A binder for the DUF7793 domain-containing protein of Flavobacteriaceae has to cover two kinds of surface at once. One is a helix bearing leucine, alanine and isoleucine, bordered by positive charges. The other is a set of loops in which nonpolar side chains mix with polar groups.

The target sequence is: MPETVKSNNAIIFGRAKFQIANGILHCEFFNMEMYHSLRAERAQTYIEAIKTLCQGKPTPFIIDIRNAKGTYTIEAAKLFADSPDLKFIRIAEAYILNSTAMKLLIGAYKRIYEPTTPFILVNDLEQAITYCLEAKKMYDTDN

The starting design, a helical minibinder of 63 residues, is: MKFKLDEEILEVLEFIYKILKVIFPDFDPEEFFDFLEKVENEDFDEDEFLRRFDELLKKIVKR

The predicted pose of the binder on its target:
């Protein structure tokens, strides 16, 4: 079983950490095993953690995969793309990535599954935060 | 530094190939392999590789 550490604003797994800070959900993935695939069971567990941390509030996500390797299964990608649990919570995504492998992986996910959440690909945390704060501001204006 | 298809990139490309075969029944594997051959034979930088691969995906998805 993967180890899980929980607090009021963070849930930590063996290969991922989810944390709410300043109205942004920070998702850090740090699998270092190149041949490991994120499977649907694990993806569902992460979605439950996200639900718990966001408390049903519309929230921009930062997805930090600068230190991640590996892939995902078709079923896991479909869960993240189509999850009804995330539909009203996930208002924007900023992906932080710097490897060609991760750029391919995220690009293919977006092209194949065409999820509706607006997103950006950036190289550092400052750009991700800027995008997320503007996305939240625009969301709050429109709703 | 010259852009190269390292093992991590190849693993992800193999994964994408498998997805394309499963999801898109009209997917022509020759298009995917022709792209890889071009990368091996031409001096792409990372941006050109990513741009051309995205164009390949657009064509496959729209069929």
């Amino acid at each position: 079983m993967p180890e899980t550490v929980k607090s009021n604003n963070a849930i930590i797994f063996g290969r991922a950490k989810f944390q709410i800070a300043n109205g942004i959900l920070h998702c850090e993935f740090f699998n270092m095993e190149m041949y490991h695939s994120l499977r649907a069971e694990r993806a569902q567990t992460y979605i439950e953690a996200i639900k718990t941390l966001c408390q049903g509030k519309p929230t921009p996500f930062i997805i930090d995969i600068r230190n991640a390797k590996g892939t995902y299964t078709i079923e896991a990608a479909k869960l993240f793309a189509d999850s009804p649990d995330l539909k009203f919570i996930r208002i924007a995504e900023a992906y932080i990535l710097n490897s060609t492998a991760m750029k391919l992986l995220i690009g293919a996910y977006k092209r194949i599954y065409e999820p509706t959440t607006p997103f950006i690909l950036v190289n550092d945390l400052e750009q991700a935060i800027t995008y997320c704060l503007e996305a939240k501001k625009m969301y709050d204006t429109d709703n | 530094m010259k852009f190269k298809l390292d093992e991590e990139i190849l693993e992800v490309l193999e994964f994408i190939y498998k997805i394309l075969k499963v999801i898109f029944p009209d997917f022509d594997p020759e298009e995917f392999f022709d792209f890889l051959e071009k990368v091996e034979n031409e001096d792409f930088d990372e941006d050109e590789f990513l741009r051309r691969f995205d164009e390949l995906l657009k064509k496959i998805v729209k069929r």

Each step alters the template, meaning the best design so far, and every change is in the binder. All structures and binding effects are computed rather than measured, and they may be mistaken.

The first step, Phe15His, replaces a ring on helix 1 that lies against target Thr71, Tyr72 and Leu105. The change is predicted to strengthen binding, and it enters the template. Histidine keeps the Thr71 contact and hydrogen-bonds to the backbone of Tyr72, while binder Ile19 now reaches that tyrosine. Satisfying a polar backbone group probably outweighs losing the leucine contact.

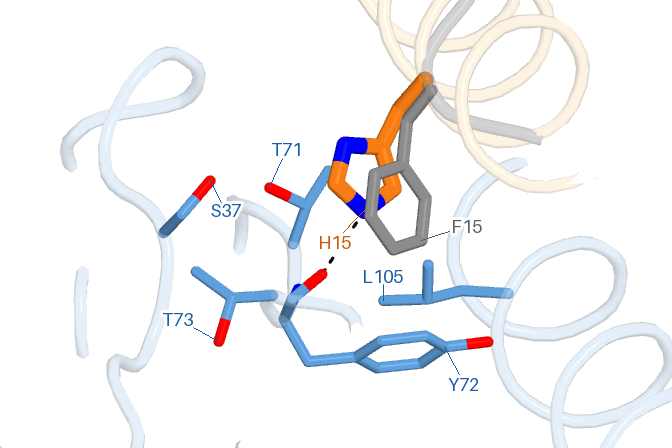
Phe15His beside target Thr71, Tyr72 and Leu105, with the old side chain gray, the new one orange and target residues blue. Each close-up shows one of several predicted models, with close polar atoms joined by dashes; the description keeps to bonds found in a majority of the models.

Lys58Arg alters a helix 3 residue that rests against target Arg111 despite their like charges. On the prediction, I'd call it neutral for binding. Arginine makes the same contact and presumably preserves any repulsion, so the template keeps lysine.

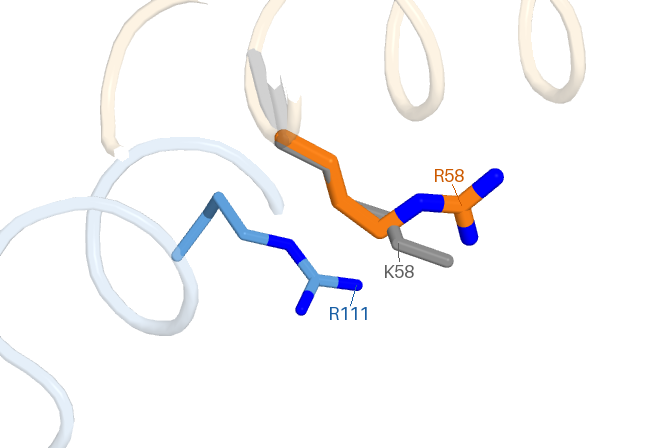
Lys58Arg beside target Arg111.

His15Phe/Ile19Thr replaces the histidine bonded to target Tyr72 and an isoleucine touching target Tyr72, Ile74 and Ile112. The modeled complex suggests that the pair does not change binding, and the template stands. Phenylalanine trades the hydrogen bond for its former packing, while threonine keeps Ile74 and Ile112. Since His15Phe undoes an earlier gain, threonine may be compensating.

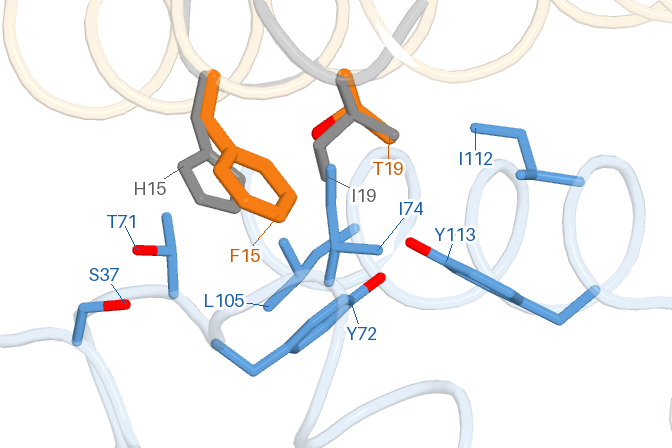
His15Phe/Ile19Thr near target Thr71, Tyr72, Ile74 and Ile112.

Leu50Gln/Val61Tyr changes helix 3, where the leucine meets target Lys103 and Leu104 and the valine grazes target Arg111, Ile112 and Glu114. In the prediction, this variant performs far worse than the template. Glutamine loses Leu104, tyrosine only brushes Arg111, and packing elsewhere against target Lys69 and Ile112 diminishes. Uncovering the nonpolar Leu104 is a plausible cause, although neither change is tested alone.

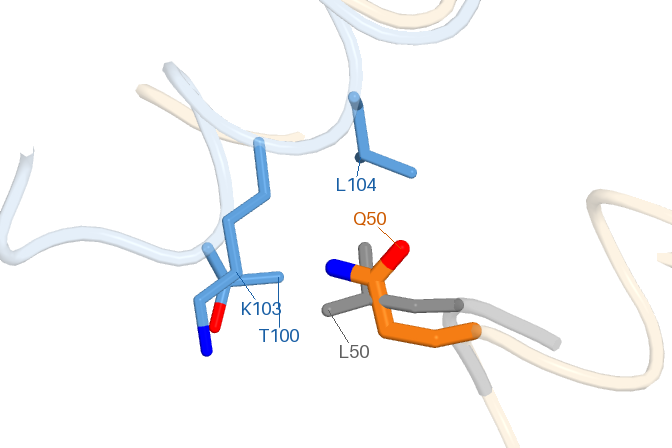
Leu50Gln near target Thr100, Lys103 and Leu104.

Ile16His puts a polar ring where helix 1 touches target Leu104 and Ala108. It leaves predicted binding unchanged and is not kept. Histidine contacts Leu105 and Ala108, while binder Ile19 and Leu20 lose target Tyr72 and Ile112, respectively. The contacts do not explain why these losses cost so little.

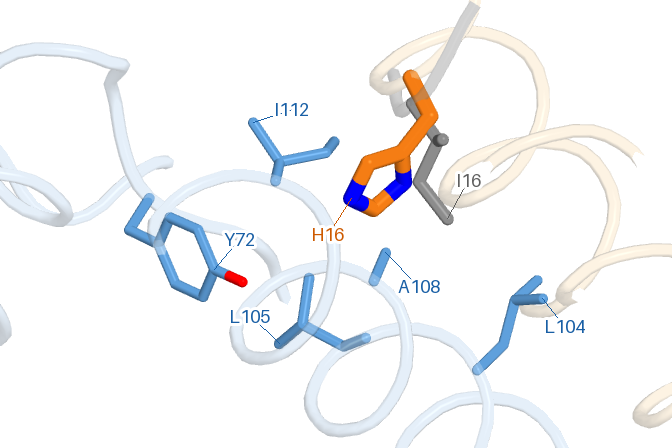
Ile16His among target Leu104, Leu105 and Ala108.

Glu8Trp removes a helix 1 glutamate that touches target Ala101 and forms a salt bridge with target Lys69. I'd call the change neutral for modeled binding, so glutamate stays. Tryptophan spreads over target Met34, Ala68, Lys69, Ser99, Ala101 and Met102. The added packing may simply repay the lost charge pair.

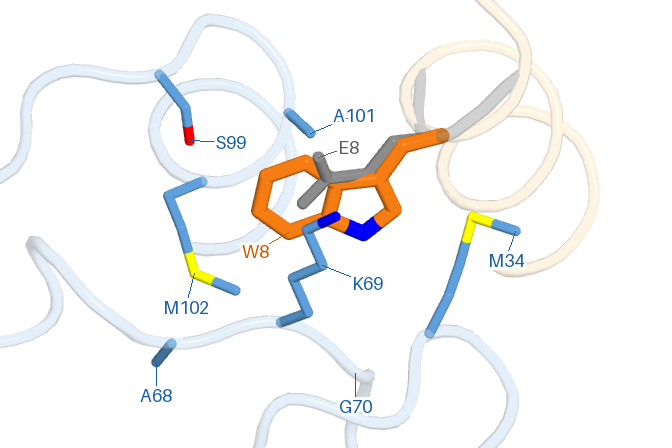
Glu8Trp near target Met34, Lys69, Ala101 and Met102.

Leu13Phe/Phe53Met changes residues on helices 1 and 3 that converge on target Leu104. The modeled complex suggests that the pair loosens binding. Methionine still meets Leu104, but the new phenylalanine hardly does, and binder Glu8 loses its salt bridge. A poorer fit around the target leucine is likely, with the blame unresolved between the changes.

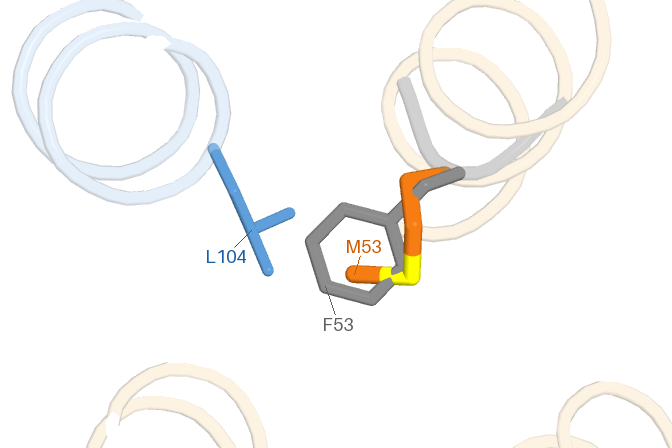
Phe53Met beside target Leu104.

Ile19Thr/Pro29Val replaces the isoleucine lying against target Tyr72, Ile74 and Ile112, together with a helix 2 proline that has no lasting target contact. The variant is predicted to perform better than the template, and both changes are carried forward. Threonine retains the two isoleucine contacts, while valine stays off the interface. Binder His15 now packs against Tyr72, and binder Glu11 gains target Met34 and a hydrogen bond to the backbone of target Tyr35. A smaller residue 19 may let helix 1 settle against the loops. This agrees with the apparent compensation in His15Phe/Ile19Thr, though Val29 may also contribute.

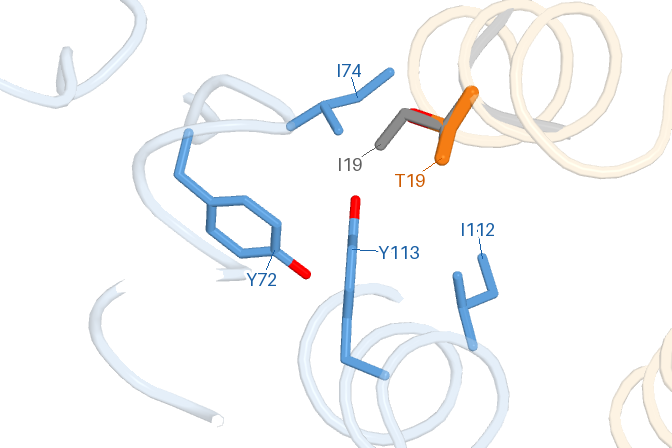
Ile19Thr among target Tyr72, Ile74, Ile112 and Tyr113.

Phe24Tyr/Glu48Gln alters a loop residue that skims target Ile112 and a helix 3 residue without a stable target contact. The pair leaves computed binding unchanged and is set aside. Neither replacement makes a new contact, which probably explains the indifference.

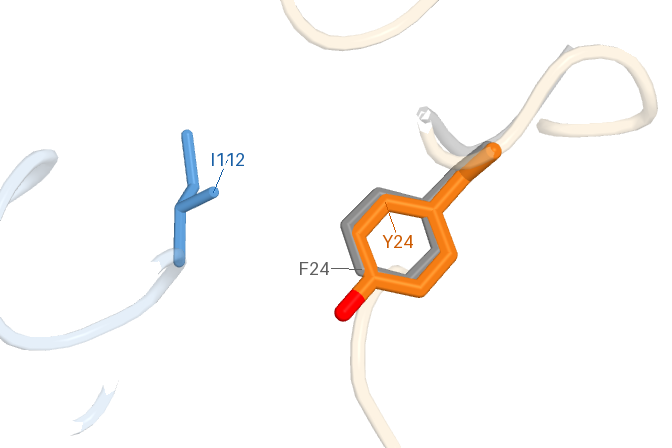
Phe24Tyr near target Ile112.

Glu11Tyr/Ile23Leu acts on helix 1, where the glutamate touches target Met34, Tyr35 and Thr71 and the isoleucine touches target Tyr113. I'd call the predicted effect neutral, and the template stands. Tyrosine gives up Met34 and the backbone bond to Tyr35, whereas leucine adds target Ile74. Gains and losses may cancel.

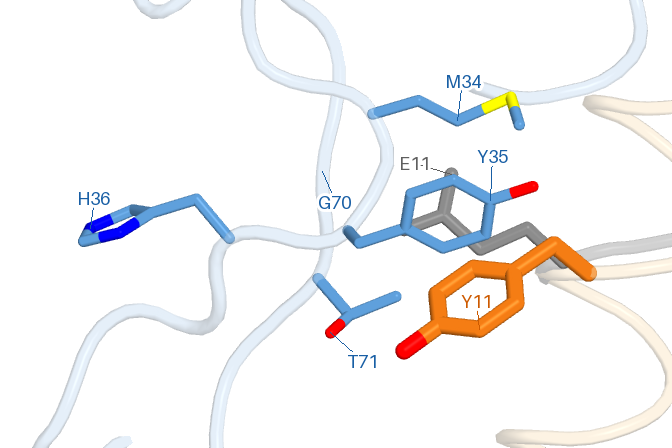
Glu11Tyr near target Met34, Tyr35 and Thr71.

Phe53Gln exchanges the ring resting on target Leu104 for an amide. The modeled complex suggests that this loosens binding relative to the template. Glutamine still reaches the leucine, but binder Thr19 loses target Ile112. Methionine here also belonged to a poorer variant, so an aromatic ring may cover Leu104, or support the binder's fold, better than a flexible chain.

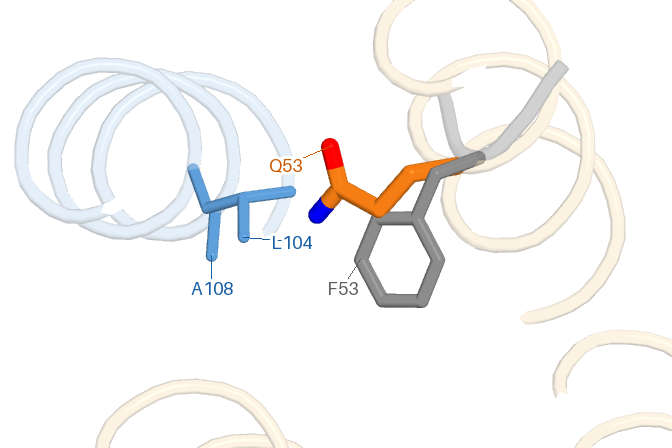
Phe53Gln near target Leu104 and Ala108.

Val22Thr/Phe49Leu changes a helix 1 contact with target Ile74 and a helix 3 contact with target Thr100 and Leu104. The variant's computed performance is on par with the template, which is retained. Threonine holds Ile74, while leucine only grazes Thr100. Apparently not every contact with Leu104 matters equally.

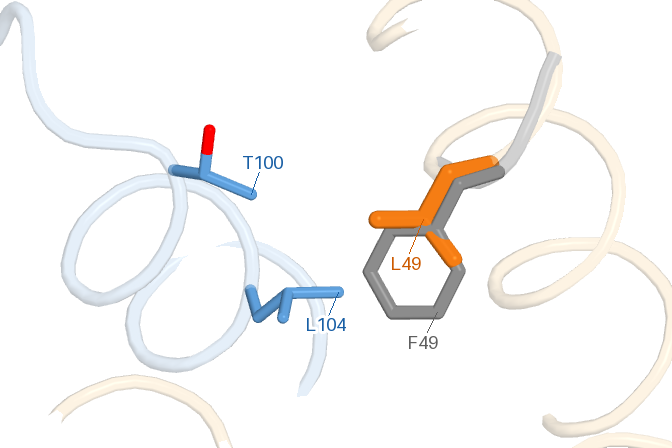
Phe49Leu near target Thr100 and Leu104.

Val61Ala trims a residue at the end of helix 3 that just reaches target Arg111. Expected binding is unchanged, and valine stays. Alanine makes the same glancing contact, suggesting that this position contributes little.

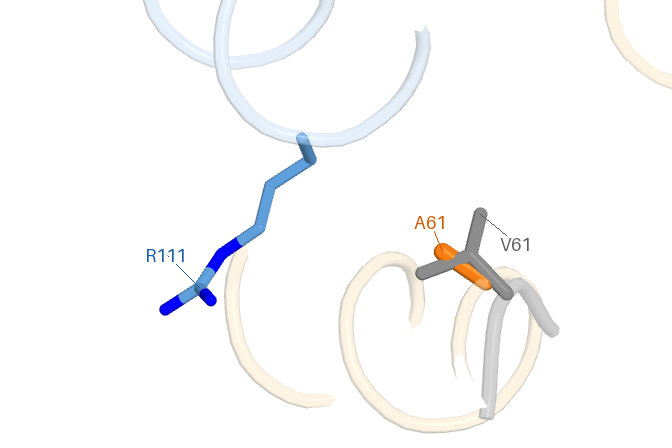
Val61Ala beside target Arg111.

Ile16Trp/Thr19Met enlarges neighbors on helix 1, the first touching target Leu104 and Ala108, the second target Ile74 and Ile112. I'd call the pair a loser for predicted binding, by a large margin. Tryptophan leaves Leu104 and contacts target Tyr72, Leu105, Ala108, Tyr109 and Ile112. Methionine keeps only Ile74, and binder Ile23 loses target Tyr113. Their combined bulk may push the helix out of position.

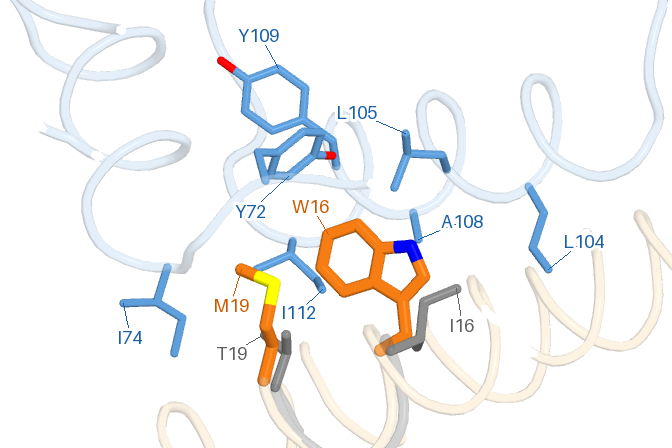
Ile16Trp/Thr19Met among target Tyr72, Ile74, Leu104, Ala108 and Ile112.

Glu7Arg/Glu11Lys reverses two charges beside target Met34, where binder Glu11 also engages target Tyr35 and Thr71. The modeled complex suggests no change in binding, so both glutamates remain. Both new residues touch Met34, and lysine keeps Tyr35 but loses the backbone bond and Thr71. Neither charge nor that bond seems decisive here.

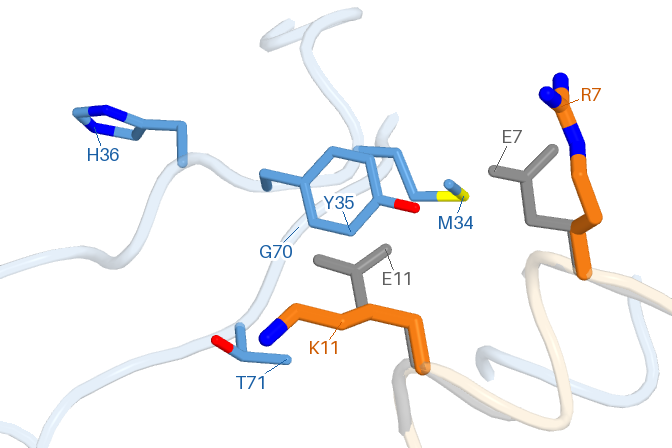
Glu7Arg/Glu11Lys near target Met34, Tyr35 and Thr71.

Glu7Gln/Phe24Ile alters the contact with target Met34 and the loop's slight touch on target Ile112. This variant is predicted to perform on par with the template and is not adopted. Glutamine keeps Met34, while isoleucine makes no lasting contact. Both positions appear permissive.

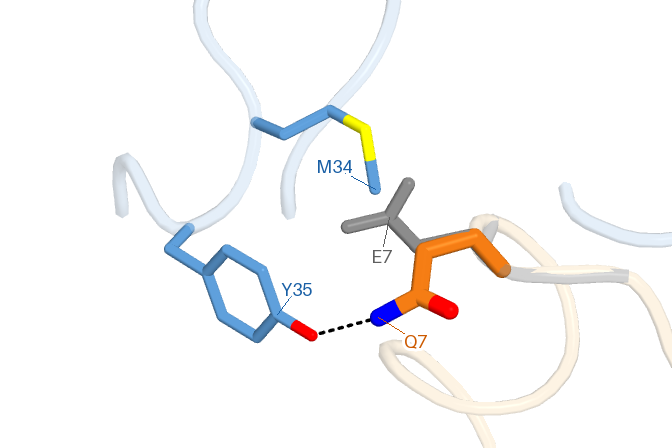
Glu7Gln near target Met34 and Tyr35.

Ile16Val shortens the side chain lying on target Leu104 and Ala108. It leaves predicted binding unchanged, and isoleucine stays. Valine only brushes target Ala108 and Ile112. Taken with the histidine result, this suggests that residue 16 need not reach Leu104.

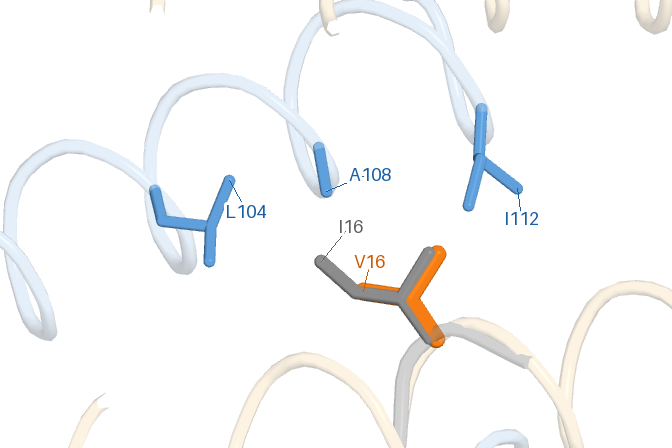
Ile16Val near target Leu104, Ala108 and Ile112.

Thr19Trp places a large ring where threonine meets target Ile74 and Ile112. I'd call it a loser for modeled binding. Tryptophan keeps both contacts, adds target Tyr72, Leu105, Ala108, Tyr109 and Tyr113, and hydrogen-bonds to the Tyr72 backbone, while binder Glu11 loses its bond to target Tyr35. Bulk here probably disturbs the seating of helix 1, however extensive the local contacts.

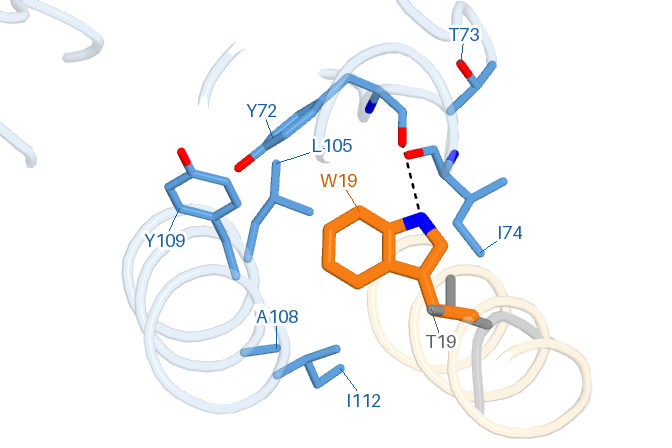
Thr19Trp among target Tyr72, Ile74, Tyr109 and Ile112.

Val12Ile lengthens a helix 1 residue nestled among target Ala101, Leu104 and Leu105. The modeled complex suggests that binding does not change, so valine is retained. Isoleucine keeps the same partners, and although binder Glu11 loses its backbone bond, there seems to be room for the extra carbon.

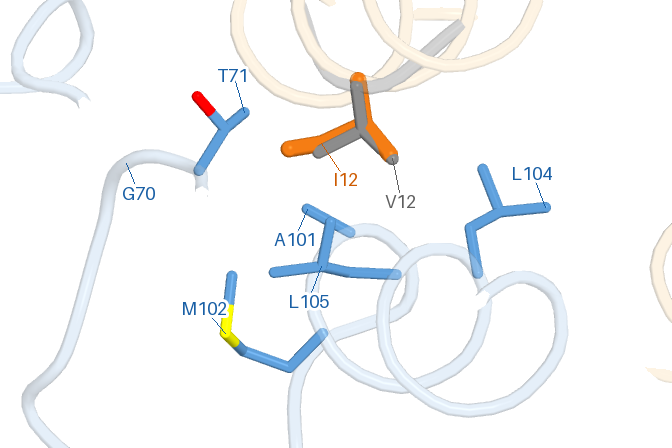
Val12Ile among target Ala101, Leu104 and Leu105.

The best design carries Phe15His/Ile19Thr/Pro29Val. It is predicted to bind far better than the starting design, and its interface is modeled with confidence.

Its sequence is: MKFKLDEEILEVLEHIYKTLKVIFPDFDVEEFFDFLEKVENEDFDEDEFLRRFDELLKKIVKR

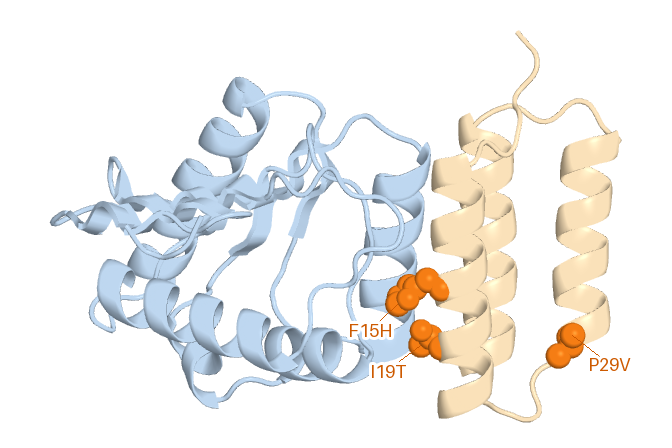
The final complex, with the target pale blue, the binder pale orange and the side chains of Phe15His/Ile19Thr/Pro29Val as orange spheres.

The predictions favor a binder that covers the target helix with nonpolar side chains. Binder Val12, Leu13, Ile16, Phe49, Leu50 and Phe53 surround target Leu104. The evidence is clearest for keeping an aromatic ring at 53, while the case for leucines at 13 and 50 rests on paired changes. At the border, binder Glu8, Glu46 and Asp54 pair with target Lys69, Lys103 and Arg111, although the first can be traded for packing and the others are untested.

Toward the target loops, the predictions favor histidine at binder position 15, able to bond to the backbone of target Tyr72, and a small residue such as threonine at 19. Binder positions 7, 11 and 24 tolerate varied side chains. The changes to avoid are polar replacements at 53 and probably 50, and added bulk at 19, alone or together with 16, even when the larger side chain touches more of the target.